The target was Host attachment protein from Alphaproteobacteria.

Target sequence: MKPIRTLVVVAGEESARFFLNEGVGKGLRALCDLSARQFSDAKVDYSDRPGRQTGGPGGTARHGFDPHDSVDEQERARFARRVTEALDQEWAEARPDRLVVAAPAKMLGLLRGLIRGAPAAALHADLAKDLVNVPVHDLPGHFADVLPL

Starting binder sequence: PSEEELEEEAEKFAKSQGATAELHFAIAKGVMKEYGFEPEEKKIGFKVFLEIIKEAKKKGGVEALSATEFRKEFAKRAMKKLEKFRKKREEQ

In silico complex, binder last:
Amino acid sequence: MKPIRTLVVVAGEESARFFLNEGVGKGLRALCDLSARQFSDAKVDYSDRPGRQTGGPGGTARHGFDPHDSVDEQERARFARRVTEALDQEWAEARPDRLVVAAPAKMLGLLRGLIRGAPAAALHADLAKDLVNVPVHDLPGHFADVLPL
Amino acid sequence: PSEEELEEEAEKFAKSQGATAELHFAIAKGVMKEYGFEPEEKKIGFKVFLEIIKEAKKKGGVEALSATEFRKEFAKRAMKKLEKFRKKREEQ
């Protein structure tokens, strides 16, 4: 009997970690990591920013609690798309049998709308937890109820 | 209704309920494939899917139903009905 292989995606608001489990008791093998900053940095050719971040005297009324909230939502959505692209790539490359995803509630909601095709059909469990900063040796405990690692 | 008609109905309903319901529909199809549902048996799964989503809608909304919870409940209900269906077929 072949061991069941599981792609495990741990996504947060600004980073994601991808692992492969090769069967019960085999733990997690790291595949790749993503950071929202790597995508922002890749687009920074409008490099007039550094000098203006020293903080002006202020006195303009153009701050934007509203634009900031909208920007945060746009950044989350953009990162969710990047996570899904990486998920599809790792799925095709590793050819696992199952998918498990852990992410904070808002990120998980976006991922649920983006995950399609064979990975969606193979979604074994999702967890509304932010686990990106959990050391890899502690992750199995968080998945114990859904995936014996 | 035919298997194809019921699948279309379930898919249309899932789309009307949002991304979580669409994901659960994909999971349901995946579970039926994993458990070896024959084509005529898939009607069972589509009906169970509709029941679960309609119940979730009445409780706390479809968004409150995790993939873990949906998969567990779907497999339980669908397998129970499949066993009954297969027993009747064997008695004939």

Every gain, loss and neutral effect described here, like every structure, was a computational estimate rather than a measurement.

Predicted binding strength for the K58E mutant was about level with that of the starting design, which served as the template, the best design so far. Binder Lys58, in helix 3, had no persistent contact with the target, and neither did the glutamate that replaced it. Reversing a charge probably mattered little at a position with no partner across the interface. The mutation was not kept.

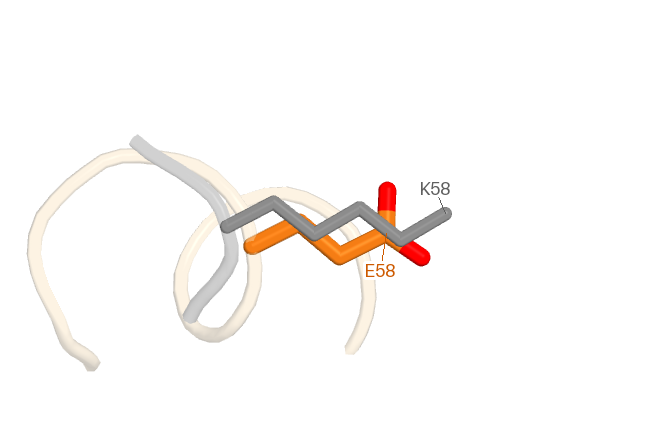
The K58E site, with no target residue near enough to appear; close-ups show the old side chain in gray, the new one in orange and target residues in blue. Throughout, dashed lines are the polar contacts of just the one model drawn; the text goes by what most predictions agree on, which may be fewer bonds.

After L23I, modelled binding of the target deteriorated sharply. Leu23, in binder helix 2, had rested against target Arg112, Ala120 and Leu123, whereas the isoleucine mutant could not be placed reliably on the target. The two side chains are equal in size and similarly hydrophobic, but isoleucine branches one carbon nearer the backbone. The site therefore appeared to discriminate by shape, and the template kept its leucine.

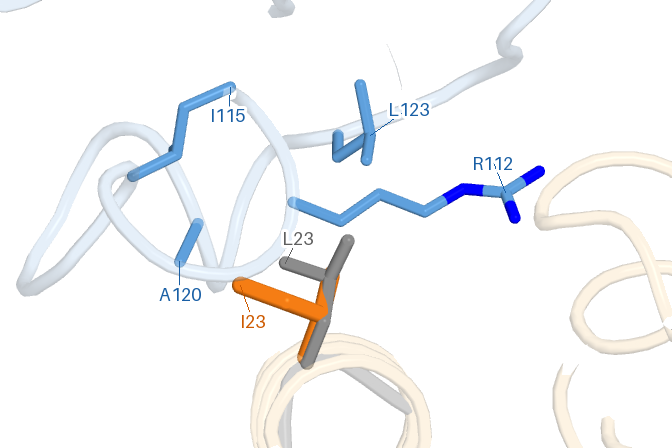
L23I superimposed on the template's pose, with target Arg112, Ile115, Ala120 and Leu123.

The A28S/L50M mutant's engagement with the target was predicted to intensify. Neither binder position 28, in helix 2, nor position 50, in helix 3, made a lasting contact with the target before or after the change, so the contacts did not explain the gain. An effect on how the binder's own helices fitted together was possible, but neither mutation could be credited alone. Both were carried forward in the new template.

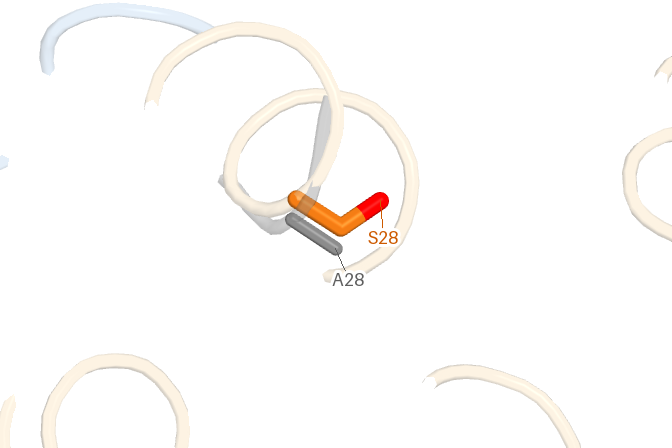
The A28S site, with no target residue close enough to be shown.

Against the target, E63F made for a much worse binder in the prediction. Glu63 lay in a binder loop and, in this template, only grazed target Arg112. With phenylalanine there, no dependable arrangement of the complex emerged. Exchanging a flexible acid for a bulky aromatic ring may have removed a favorable charge near the arginine or disturbed the loop. The mutation was discarded.

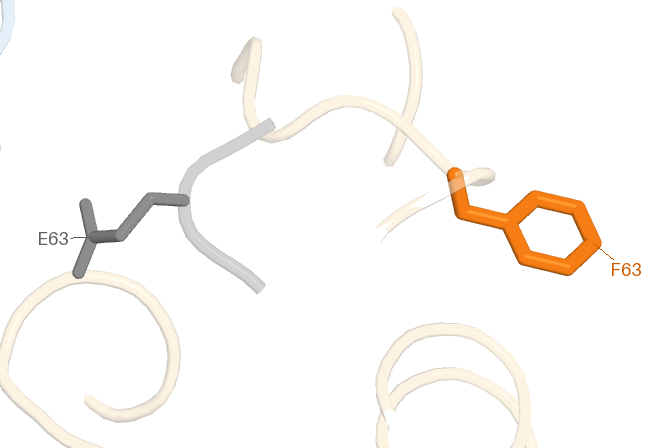
E63F overlaid on the template's pose, with no target residue near enough to be drawn.

The computed verdict on G30E was a large setback. Gly30, in binder helix 2, had been in marginal contact with target Ala121, and the glutamate mutant had no well-defined binding mode. Because glycine lacks a side chain, it lets a helix approach another surface very closely. Its modest contact may thus have marked a place with no room for anything larger, and the template stayed as it was.

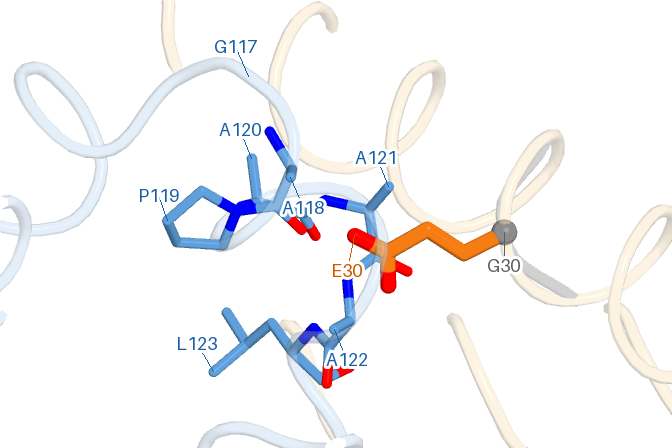
G30E laid over the template's pose, beside the target stretch from Gly117 to Leu123, including Ala121.

When L23Y and R71T were evaluated together, the result was predicted to be a far looser binder than the template. Binder Leu23 had fitted against target Arg112, Ala120 and Leu123, while binder Arg71, in helix 4, had lain against target His124. The mutant's position on the target was uncertain. Tyrosine may have been too bulky for the leucine site, and threonine too short to reach the histidine, but their effects could not be separated. Neither was retained.

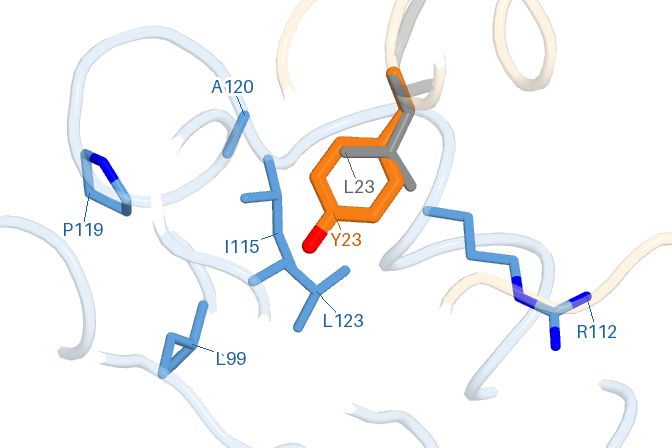
L23Y superimposed on the template's pose, with target Leu99, Arg112, Ile115, Pro119, Ala120 and Leu123.

Computed binding strength for the E22Q/A67S mutant was far lower than for the template. Glu22, in binder helix 2, had brushed target Arg116. Ala67, in binder helix 4, had nestled against target Leu123 and Asp126 and formed a backbone hydrogen bond to the aspartate. The mutant gave no trustworthy complex. Glutamine removed a negative charge near an arginine, and serine put a hydroxyl at a position facing a leucine. Either could have been costly, and the pair was dropped.

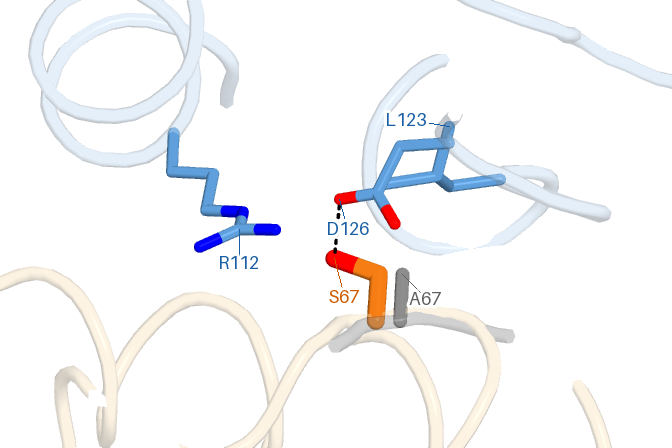
A67S with target Arg112, Leu123 and Asp126.

Following I27V and A67N, predicted binding deteriorated severely. Binder Ile27, in helix 2, and Ala67, in helix 4, had both met target Leu123, so the mutations altered two parts of one hydrophobic contact. No convincing bound arrangement remained. Valine shortened one side chain by a carbon, while asparagine made the other larger and polar, which together plausibly spoiled the fit around the target leucine. The template was unchanged.

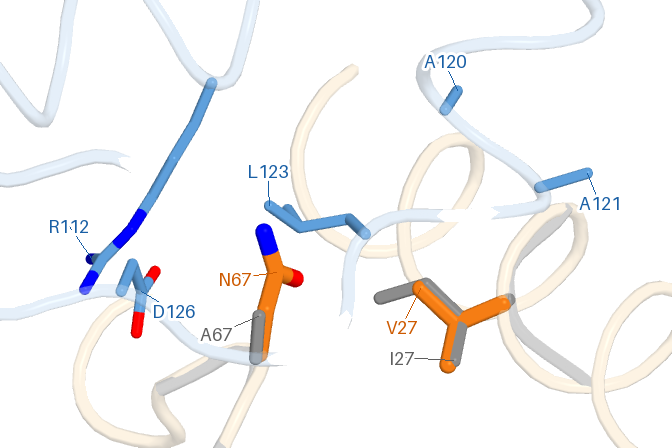
A67N and I27V overlaid on the template's pose, with target Arg112, Ala120, Ala121, Leu123 and Asp126.

The A26I/S66K mutant's modelled engagement with the target faded greatly. Ala26, in binder helix 2, had sat against target Ala120, and Ser66, in a binder loop, had lightly touched target Arg112 and Asp126. The mutant could not be positioned with confidence. Contact between two alanines implies closely spaced backbones, which isoleucine might have forced apart, although a lysine near target Arg112 could also have been unfavorable. Both mutations were left behind.

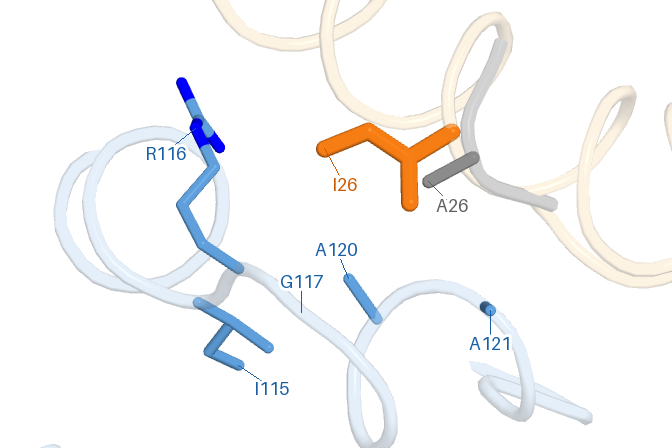
A26I with target Ile115, Arg116, Gly117, Ala120 and Ala121.

Against the target, E63A with S66A made for a worse predicted binder, though the complex was still defined. In the binder loop, Ala63 formed a backbone hydrogen bond to target Arg112, which Glu63 had only skimmed, and Ala66 kept the serine's faint contacts with target Arg112 and Asp126. These contacts did not account for the decline. Losing the acid or the hydroxyl may have cost electrostatic attraction or loop stability that the hydrogen bond did not repay. The template kept both polar residues.

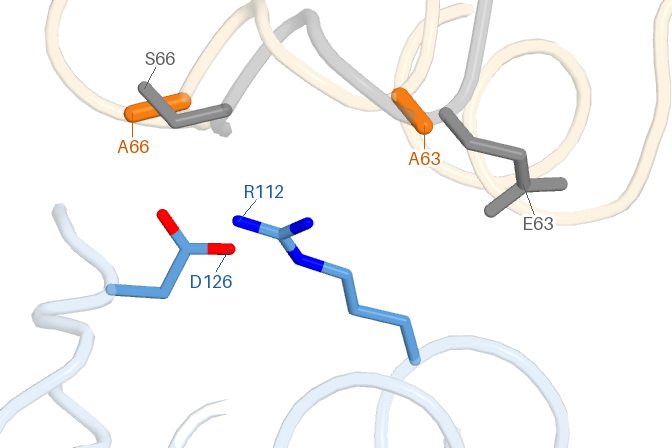
S66A and E63A with target Arg112 and Asp126.

For L23Y combined with R71H, the prediction amounted to a major setback. The template's contacts, binder Leu23 with target Arg112, Ala120 and Leu123 and binder Arg71 with target His124, gave way to an uncertain placement. Tyrosine at position 23 had now fared badly alongside two different replacements for Arg71. That cast suspicion on the large ring, but both mutants also lacked the arginine, so the cause remained open. The pair was not adopted.

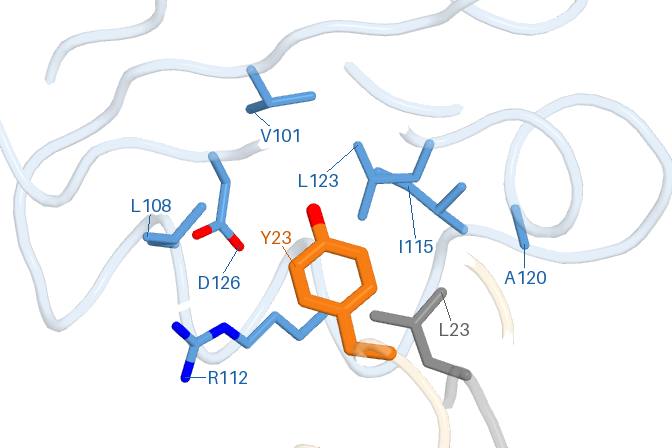
L23Y among target Val101, Leu108, Arg112, Ile115, Ala120, Leu123 and Asp126.

With G30Q under evaluation, the resulting protein was computed to bind far more loosely than the template. The slight contact between binder Gly30 and target Ala121 was again replaced by a poorly determined complex. Glutamine is about the size of glutamate but uncharged, so the similar results argued against charge as the main problem. Added bulk was the likelier explanation, and glycine stayed.

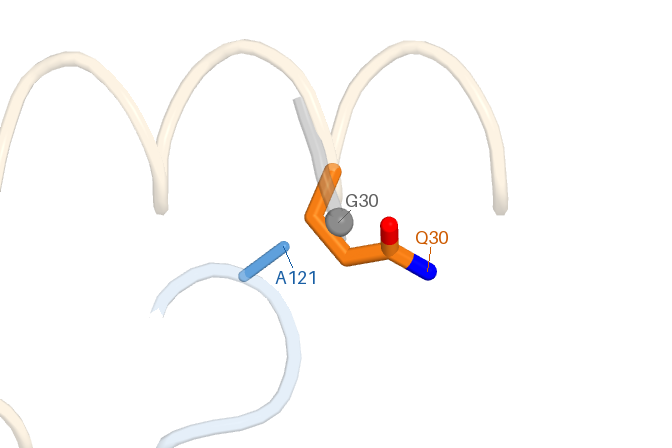
G30Q beside target Ala121.

Expected binding strength for the G30F/R71K mutant fell far below that of the template. Binder Gly30 had bordered target Ala121 and binder Arg71 had leaned on target His124, but the mutant had no reliable bound position. Lysine preserved the positive charge while giving up arginine's flat guanidinium group. Since two smaller replacements for Gly30 had each been damaging alone, phenylalanine probably sufficed to explain the loss, and little could be concluded about lysine. Neither mutation was kept.

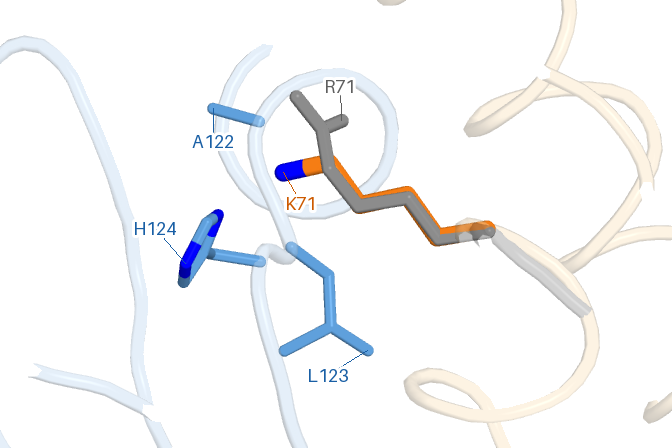
R71K laid over the template's pose, with target Ala122, Leu123 and His124.

After K72R, predicted binding of the target improved. Lys72, in binder helix 4, had made no sustained contact with the target, whereas arginine just reached target Asp145 and Val146. The charge was the same, so the benefit probably came from the guanidinium group, which extends farther than lysine's amine and offers more hydrogen-bond donors. Although the new contacts were light, this single mutation could be credited with the gain, and it joined A28S and L50M in the template.

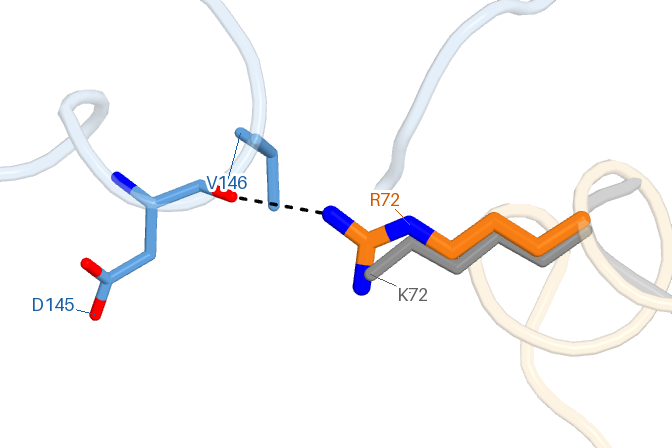
K72R with target Asp145 and Val146.

The H24Y/F49H mutant's computed engagement with the target intensified. In binder helix 2, His24 had lacked a regular target partner, while Tyr24 made glancing contact with target Arg112. Binder position 49, in helix 3, had no stable target contact with either side chain. Other changes appeared at unmutated positions: binder Ala19 settled against target Gly113, and binder Thr68 gained hydrogen bonds to target Asp126 through both its backbone and its side chain. This suggested a small adjustment in how helices 2 and 4 sat on the target, though it could not be assigned to either mutation. Both entered the template.

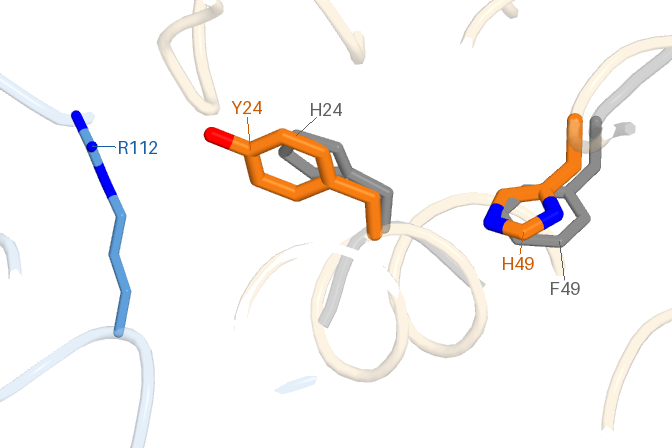
H24Y and F49H, shown with target Arg112.

Against the target, L23K with E63Q made for a much poorer binder by prediction. Binder Leu23 had occupied its site among target Arg112, Ala120 and Leu123, with binder Glu63 at the fringe of the same arginine. No credible complex was obtained for the mutant. Lysine brought a positive charge to a largely nonpolar site beside Arg112, while glutamine removed a nearby negative one, so both packing and electrostatics may have suffered. The mutations were set aside.

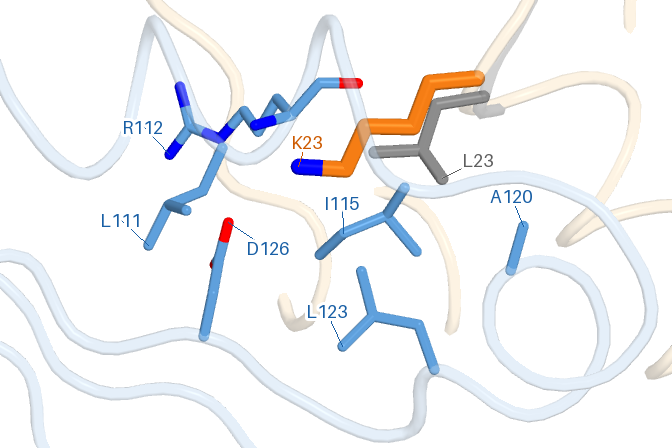
L23K superimposed on the template's pose, with target Leu111, Arg112, Ile115, Ala120, Leu123 and Asp126.

The modelled outcome of L23M with Y24Q was a large setback. Binder Leu23 had pressed against target Arg112, Ala120 and Leu123, and its neighbor Tyr24 had grazed the arginine, but the mutant's binding mode was unresolved. Methionine is hydrophobic yet unbranched and more flexible, and may have filled the leucine site poorly. Glutamine also removed an aromatic ring that had arrived with an earlier gain, so either change could have contributed. The template was retained.

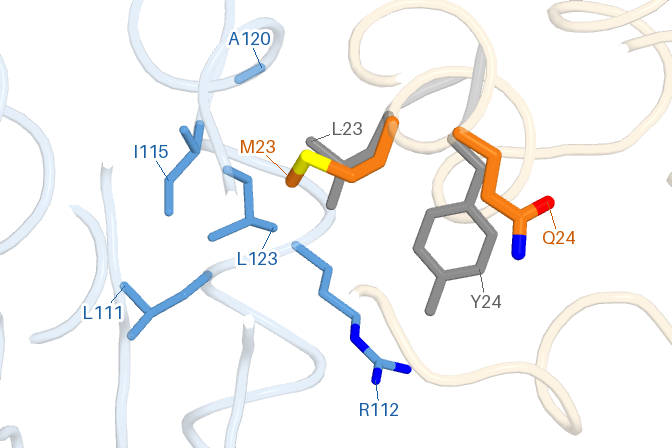
L23M and Y24Q with target Leu111, Arg112, Ile115, Ala120 and Leu123.

The best design overall was the template carrying H24Y, A28S, F49H, L50M and K72R. It was predicted to bind far better than the starting design, and its interface was modelled with confidence.

Final binder sequence: PSEEELEEEAEKFAKSQGATAELYFAISKGVMKEYGFEPEEKKIGFKVHMEIIKEAKKKGGVEALSATEFRREFAKRAMKKLEKFRKKREEQ

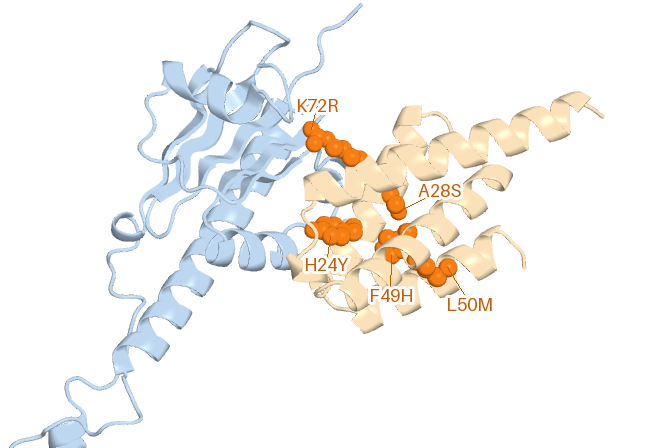
The whole final complex, with the target in pale blue, the binder in pale orange and the side chains that differ from the start as orange spheres.

The predictions favored a binder whose helix 2 closely matched the target surface from Arg112 to Leu123. Leucine was preferred at binder position 23, against target Arg112, Ala120 and Leu123. Every mutant that replaced it fared much worse, although only isoleucine was tested alone. Beside it, binder Ile27 supplied a hydrophobic partner for target Leu123, and small residues faced small residues: binder Ala19, Ala26 and Gly30 lay opposite target Gly113, Ala120 and Ala121, respectively. An acid suited binder position 22, where glutamate formed a salt bridge with target Arg116 in the final model.

On binder helix 4, the favored arrangement was more polar. Ala67 fitted against target Leu123 and Asp126 and bonded to the aspartate through its backbone, while Thr68 rested on target Ala125 and hydrogen-bonded to both the backbone and the side chain of Asp126. Long arginine side chains extended the interface, with binder Arg71 against target His124 and binder Arg72 donating a hydrogen bond to the backbone of target Asp145.

The changes to avoid, by these predictions, were reshaping binder Leu23, adding a side chain at Gly30 and placing phenylalanine at position 63. Paired mutations argued more tentatively against bulk at position 26, polarity at position 67 and stripping the polar side chains from loop positions 63 and 66. The predicted gains all came from leaving the central contacts intact and changing residues that had previously made no lasting contact with the target.